# Editing a nanobody against coenzyme PQQ synthesis protein D

The target is coenzyme PQQ synthesis protein D from the Terrabacteria group.

Target sequence: MKIKIKEGFLLRKVAGDHVVVPVGEAGKVFHGMIRLNDTGAFLWEQCRKETTKEQVLQAMAEKYEVDESVAADDLDRFLQQLRNAEILEETNE

Starting nanobody, numbered sequentially along its chain: QVQLVETGGGLVQPGGSLRLSCTASGFTFDDSLSNWVRQAPGKGLEWLSSILDILGNILYADSVKGRFTISRDNAKNTLYLQMNSLQPDDTAVYFCAKNVLNGPFMEIIYWGQGTQVTVSS

A model of the two together, with the target as the first chain:
């Protein structure tokens, strides 16, 4: 399964926080903003272009000292929140 | 799809009252932060009131304390703002906002389209 964040969301670093705002057509359907910590911004960047959960888990393992099962659970919660906000594209291959 | 919809705005005379409602769809209100804010013509956003947690801890801005009352009905998935003793400088678009925190990395803040409140003679 391939995953990707929808087009139209800008990530900016403001005063030490990472903030995502919708622009263009995304701003007409998504009424909100997203705040991310450093790890959240890393995960966001991994999902900005088409990828897989397995590739994101591998990137997490290369960057962080974290137990594999904890990383997988955390990633699942991150992805589910994007799904609930309807900003995650999922494509079967 | 997550949406917040504010209703209950309108035109009232000074000294009047209105009750605003904010109905959520696509998620349920839970123990996370729920807010009312407003934007008067030509001004920035002004925070008014929040329900902070499941225990119902409530904060008000000094400008509305004693006149406005925030409440939440979780069964109806609705946040309310009762506004009494309204004055012309309460004229604004009123928004509800919901902070959703899930996991250690991300907070999503949603808001509605707003409802207009106009207080004039």
């Amino acid at each position: 399964m391939k995953i990707k964040i929808k087009e139209g969301f800008l990530l900016r670093k403001v005063a030490g926080d990472h903030v995502v705002v919708p622009v263009g057509e995304a701003g007409k359907v998504f009424h909100g903003m997203i705040r991310l910590n450093d790890t959240g911004a890393f995960l966001w960047e991994q999902c900005r272009k088409e990828t897989t959960k397995e590739q994101v888990l591998q990137a997490m393992a290369e960057k962080y000292e974290v137990d594999e099962s904890v990383a997988a659970d955390d990633l699942d919660r991150f992805l589910q929140q994007l799904r609930n906000a309807e900003i995650l594209e999922e494509t079967n291959e | 799809q997550v949406q917040l919809v504010e209703t209950g705005g309108g035109l009232v005379q000074p000294g009047g009252s209105l009750r605003l409602s904010c109905t959520a769809s696509g998620f349920t209100f839970d123990d996370s932060l729920s807010n009312w804010v407003r934007q008067a013509p030509g001004k920035g956003l002004e925070w008014l009131s929040s329900i902070l947690d499941i225990l119902g801890n409530i904060l008000y801005a000094d400008s509305v304390k004693g006149r406005f009352t925030i409440s939440r009905d979780n069964a109806k998935n609705t946040l309310y703002l009762q506004m009494n003793s309204l004055q012309p400088d309460d004229t604004a678009v009123y928004f509800c906002a919901k902070n959703v925190l899930n996991g250690p990395f991300m907070e999503i803040i949603y808001w509605g389209q707003g409802t207009q409140v106009t207080v004039s003679s």

All structures and outcomes here are computed predictions, untested by experiment.

## N102T, F105L, M106Y and I108F

In the binder's CDR3 loop, N102 touches target Q81, while F105, M106 and I108 cover a hydrophobic patch including target I34, L36, L43 and F78. Are these edits predicted to strengthen binding?

No, they are expected to weaken it greatly. No reliable pose emerges to show which edit is responsible, and the starting design remains the current lead.

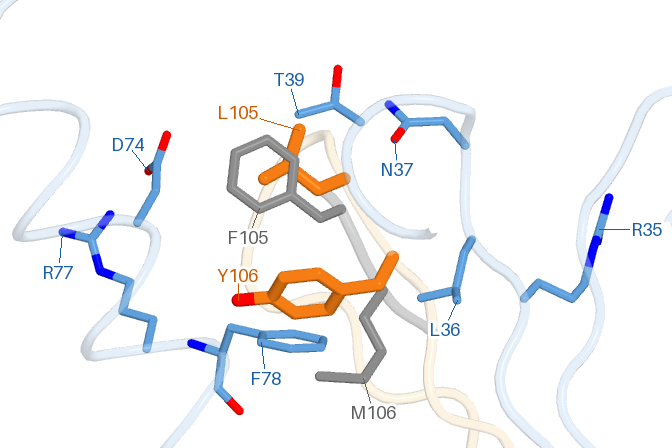
F105L and M106Y near target L36, N37 and F78, with old side chains gray, new ones orange and target residues blue. Here and below, any dashes link polar atoms that lie close in one sampled model; the text follows the consensus of the predictions, so the two can differ.

## F105Y and M106W

Binder F105 rests against target T39, G40, L43, D74 and F78, and M106 against target I34, L36, F78, Q81 and L82. How does enlarging both affect recognition?

Predicted recognition suffers badly, leaving no dependable pose. The larger side chains may overfill this surface.

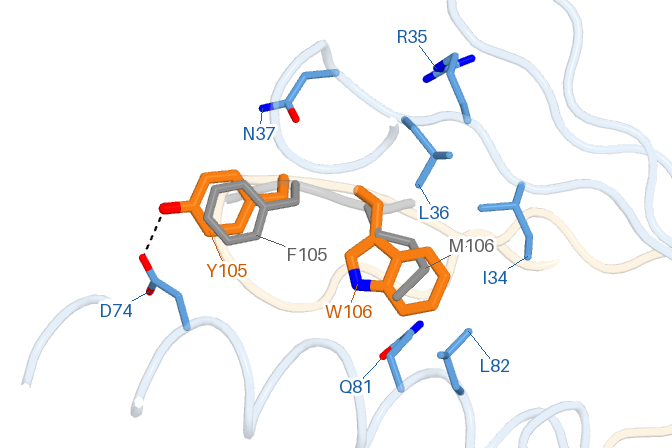
F105Y and M106W near target I34, L36 and D74.

## E107Y and I109W

In CDR3, E107 forms a salt bridge with target R35, and I109 touches target M33 and R35. In what direction, if any, would two aromatics here move binding?

Downward, the prediction says. Both backbone hydrogen bonds survive, but the salt bridge and packing disappear, which probably explains the loss.

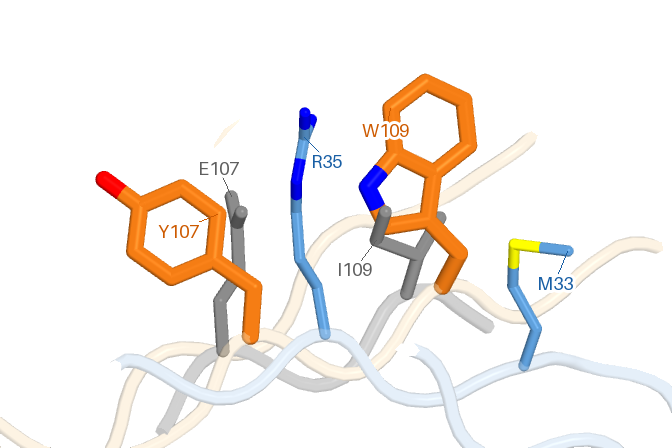
I109W and E107Y beside target M33 and R35.

## V100I and Y110N

In CDR3, V100 has no lasting target contact, while Y110 leans on target F30. Do these edits hurt or help binding?

They are predicted to hurt. N110 hydrogen-bonds to the backbone of target H31 but loses the F30 contact, and binder W111 stops packing against H31. One polar bond seems a poor exchange for aromatic packing.

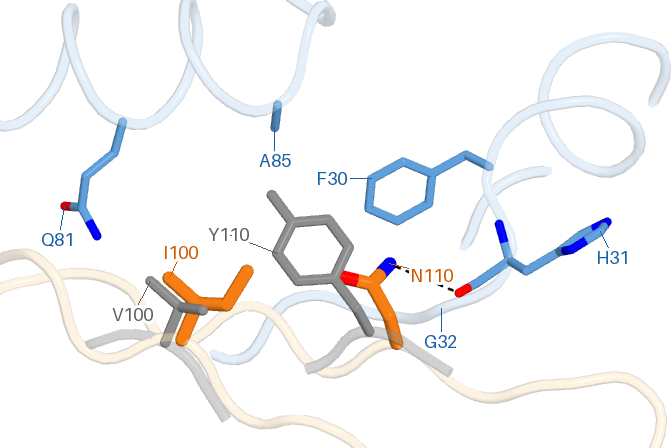
Y110N and V100I near target F30, H31 and Q81.

## P104N, F105L, E107L and I108L

Binder P104 and F105 make backbone hydrogen bonds to target N37, E107 pairs with target R35, and I108 touches target I34. Is this variant predicted to bind more strongly?

No, its predicted binding is far weaker. Its placement is uncertain, though losing both proline's rigidity and a salt bridge could contribute.

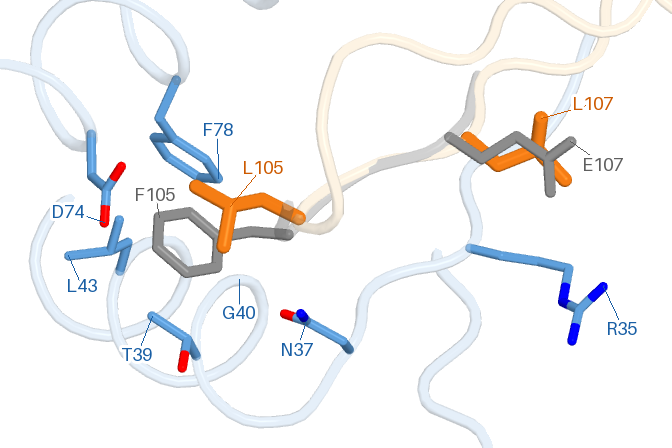
F105L and E107L near target R35, N37 and F78.

## M106H and I108Y

Binder M106 and I108 both meet target I34 in the hydrophobic patch. What do these replacements mean for recognition?

Recognition is expected to suffer severely, with no convincing complex. Rigid, partly polar rings may fit poorly where nonaromatic chains sit.

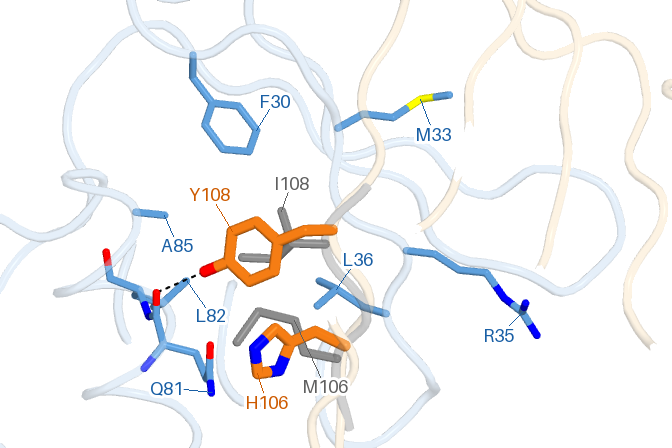
M106H and I108Y near target F30, L36 and L82.

## N102Q, M106T and Y110Q

Binder N102 touches target Q81, M106 lies in the hydrophobic patch, and Y110 meets target F30. Which way, if at all, would these edits move binding?

Sharply downward in the prediction, with no trustworthy pose. Shortening residue 106 and removing the ring at 110 plausibly sacrifices too much packing.

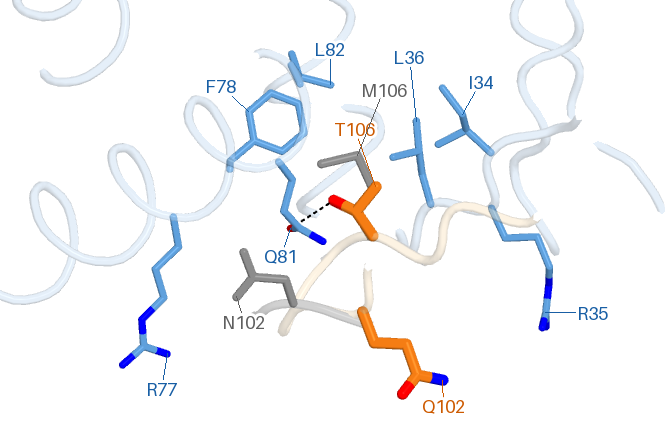
M106T and N102Q near target I34, F78 and Q81.

## F105N and M106L

Binder F105 and M106 both contact target F78. Does this pair of edits hurt or help binding?

Neither, as modelled, so it is not kept. N105 trades the ring's hydrophobic contacts for packing and an extra hydrogen bond at target N37, while still touching T39. L106 retains methionine's partners and adds a backbone bond to target Q81. The ring at 105 appears dispensable here.

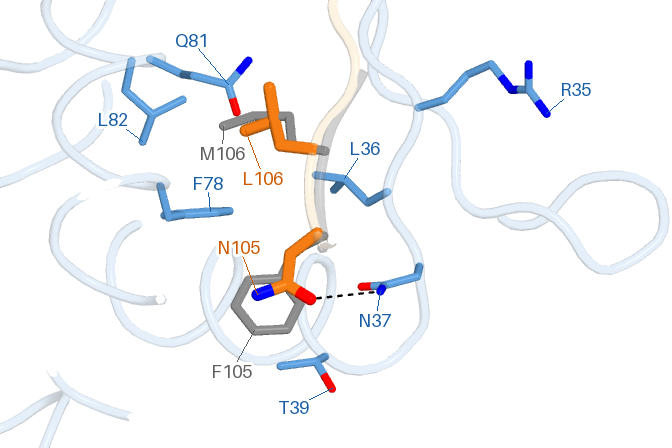
F105N and M106L near target N37, F78 and Q81.

## N102H, I108V and Y110P

Binder N102, I108 and Y110 touch target Q81, I34 and F30, respectively. Are these edits expected to strengthen binding?

No, they are predicted to weaken it greatly, and no clear pose results. Proline may distort the backbone between binder I109 and W111, which hydrogen-bond to target M33 and H31.

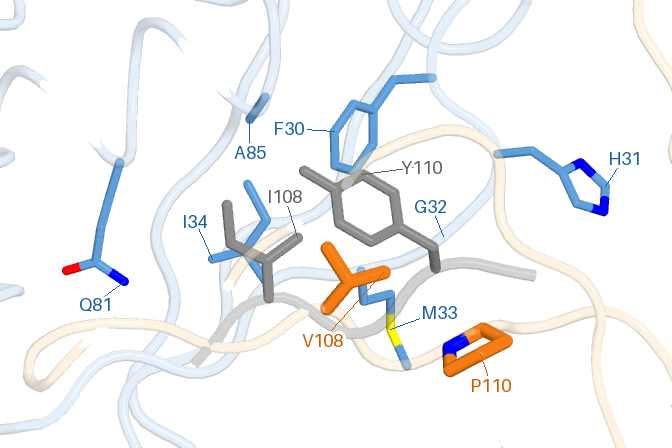
I108V and Y110P near target F30, H31 and I34.

## I58T, N102D, G103S and F105D

I58 in CDR2 and G103 in CDR3 lack steady contacts. Binder N102 touches target Q81, and F105 reaches target L43 and F78. How does recognition respond to these edits?

Predicted recognition improves, and this variant becomes the current lead. D102 and S103 gain backbone hydrogen bonds with target Q81, and S103 also packs against target R77. D105 adds a bond to target N37, despite the like charge of target D74 nearby. The added polar contacts may outweigh the lost ring, though no edit can be credited alone.

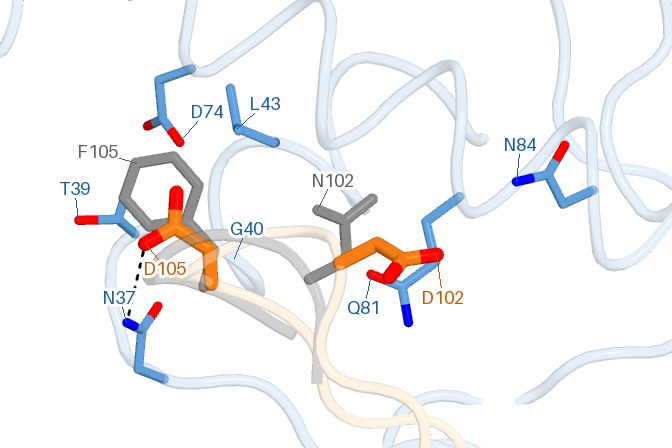
F105D and N102D near target N37, D74 and Q81.

## V100L, S103W, M106L and I108H

All four binder residues now contact target Q81, and I108 also touches target F30 and I34. In what direction would replacing them move binding?

Steeply downward, by prediction, without a reliable pose. Since M106L is tolerated alongside F105N, crowding from the other edits seems the likelier cause.

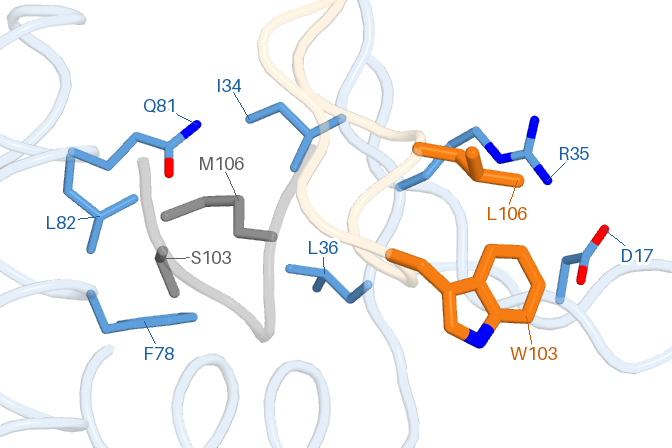
M106L and S103W, with the variant laid onto the earlier design's pose, near target I34, F78 and Q81.

## F29S and L101T

F29 in CDR1 has no steady contact, and L101 in CDR3 only grazes target Q81. Does making them small and polar hurt or help binding?

It is predicted to help, and both edits join the current lead. Neither residue gains contacts. Binder T28 gains a hydrogen bond to target N84, while Q1 loses packing with target E86 and M106 its bond to target Q81. These shifts do not clearly explain the gain.

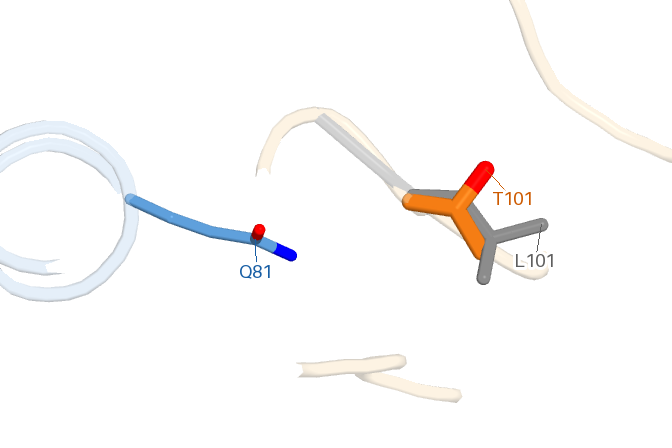
L101T beside target Q81.

## D105L, M106I and I109Y

Binder D105 hydrogen-bonds to target N37, M106 reaches target L82, and I109 touches target M33. Is this variant expected to bind better?

No, it is predicted to bind worse. L105 reaches target F78 but loses the side-chain bond to N37, I106 no longer reaches L82, and Y109 keeps M33. Added hydrophobic contact apparently fails to repay those losses.

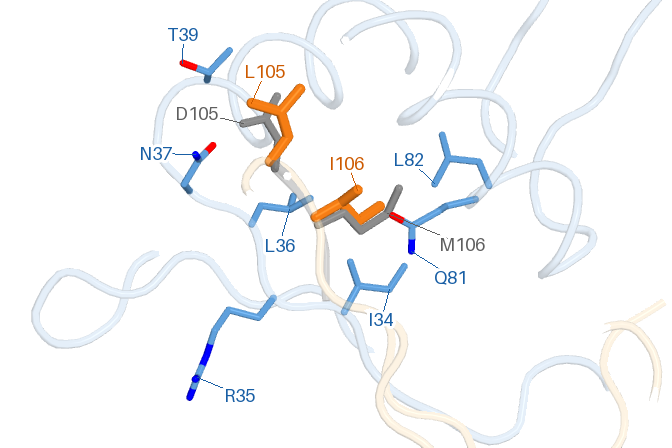
D105L and M106I near target L36, N37 and L82.

## V100S, D105G and E107Q

Binder V100 has a backbone bond with target Q81, while the D105 and E107 side chains engage target N37 and R35. What happens to recognition with these edits?

Modelled recognition suffers greatly. S100 adds a bond to Q81, but G105 and Q107 keep only their backbone bonds, and binder T28, D102 and P104 each lose a hydrogen bond. Together with the missing salt bridge, these losses probably add up.

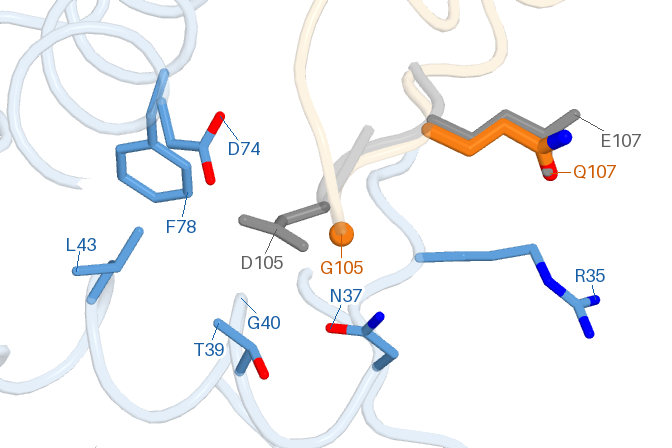
D105G and E107Q near target R35, N37 and T39.

## V100Q, D102T, D105L and Y110H

Binder V100 and D102 have backbone bonds with target Q81, D105 bonds to target N37, and Y110 touches target F30. Which way would these edits move binding?

Far downward, as computed. H110 keeps F30, but L105 loses the side-chain bond to N37. Backbone bonds to Q81 vanish at binder positions 100, 102 and 103, and new bonds to it from T102, S103 and M106 seemingly cannot compensate.

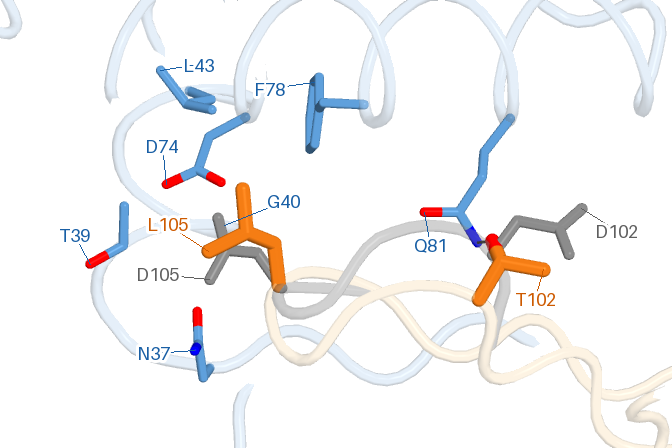
D105L and D102T near target N37, F78 and Q81.

## L33R and D105G

L33 in CDR1 makes no steady contact, while binder D105 engages target N37 and T39. Do these edits hurt or help binding?

Neither, by prediction, so the current lead stands. R33 finds no lasting partner, G105 keeps only its backbone bond, and some hydrogen bonds elsewhere disappear. The contacts do not explain why this costs so little.

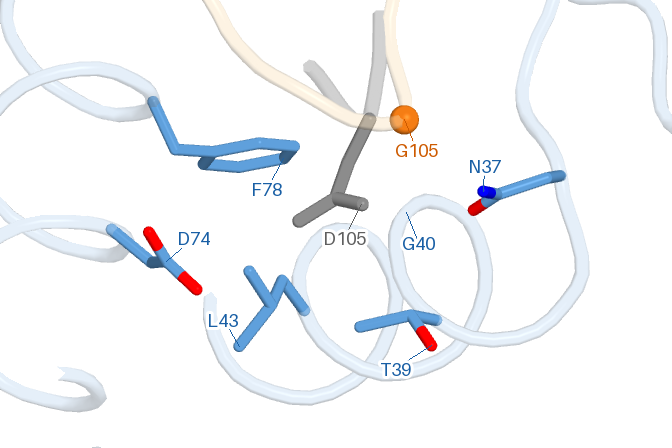
D105G near target N37, T39 and D74.

## L33R and I108T

Binder L33 has no regular partner, and I108 lies against target F30, I34 and Q81. Are these edits predicted to strengthen binding?

Yes, as modelled, and both enter the current lead. T108 still touches F30 and I34 and now hydrogen-bonds to Q81, where binder V100 and M106 also gain contacts. Threonine's methyl and hydroxyl may suit this partly polar spot, although R33 could contribute without a steady contact.

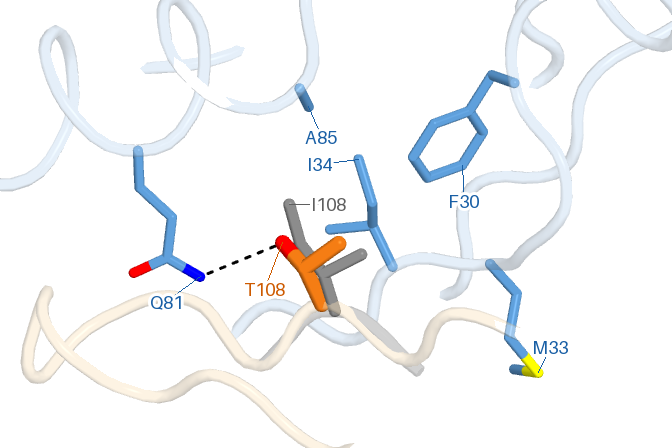
I108T beside target F30, I34 and Q81.

## N99A, D105S and E107V

In CDR3, N99 lacks a steady contact, D105 bonds to target N37, and E107 pairs with target R35. How do these edits affect recognition?

Predicted recognition suffers. A99 gains nothing, and S105 and V107 retain only backbone bonds. Because an earlier variant tolerates D105G, the lost salt bridge is the stronger suspect.

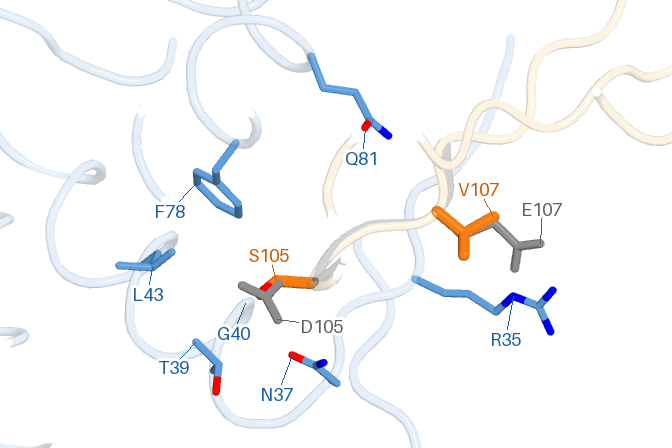
D105S and E107V near target R35, N37 and T39.

## D30T, D31N and I54R

D30 and D31 in CDR1 and I54 in CDR2 have no lasting target contacts. In what direction, if any, would these edits move binding?

Upward, by prediction, making this variant the current lead. The new residues also lack steady contacts, while binder T28 gains a backbone bond with target N84 and T108 loses its packing against target I34. An indirect effect of charge or loop shape is possible, but the contacts leave the cause open.

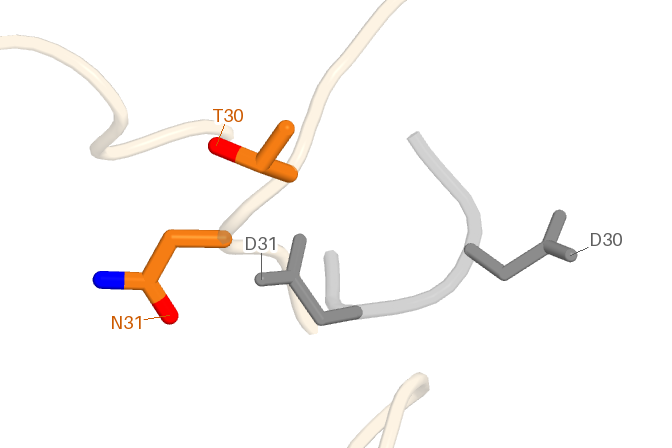
D30T and D31N, with the old binder laid onto the new pose and no target residue close enough to draw.

## What this target wants from a binder

The best design overall is this last variant, predicted to bind far better than the start through a confidently modelled interface. It carries F29S, D30T, D31N, L33R, I54R, I58T, L101T, N102D, G103S, F105D and I108T.

Final sequence: QVQLVETGGGLVQPGGSLRLSCTASGFTSTNSRSNWVRQAPGKGLEWLSSILDRLGNTLYADSVKGRFTISRDNAKNTLYLQMNSLQPDDTAVYFCAKNVTDSPDMETIYWGQGTQVTVSS

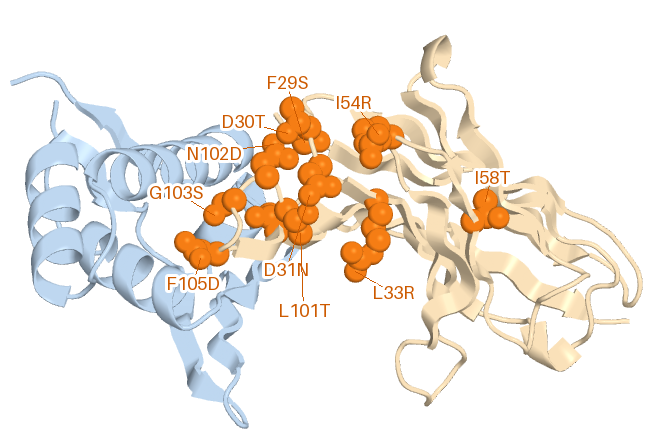
The final complex, with the target pale blue, the binder pale orange and side chains that differ from the start as orange spheres.

The predictions favor an interface carried mainly by CDR3, with the backbone of binder residues 105, 107 and 109 and framework W111 paired to target N37, R35, M33 and H31. Binder V100, D102, S103 and T108 add hydrogen bonds around target Q81.

Among binder side chains, they favor methionine, or perhaps leucine, at 106 for the hydrophobic patch, isoleucine at 109 against target M33, and tyrosine at 110 against target F30. Position 105 accepts a short polar residue that bonds to target N37. Glutamate is favored at 107, since every variant replacing it fares worse, although its salt bridge is absent from the final model. More polar or less acidic CDR1 and CDR2 surfaces also accompany gains.

The predictions disfavor rings at 106 or 108, β-branched residues at 106, and changes that disturb the backbone bonds around target Q81. Because every variant combines edits, these preferences remain inferences.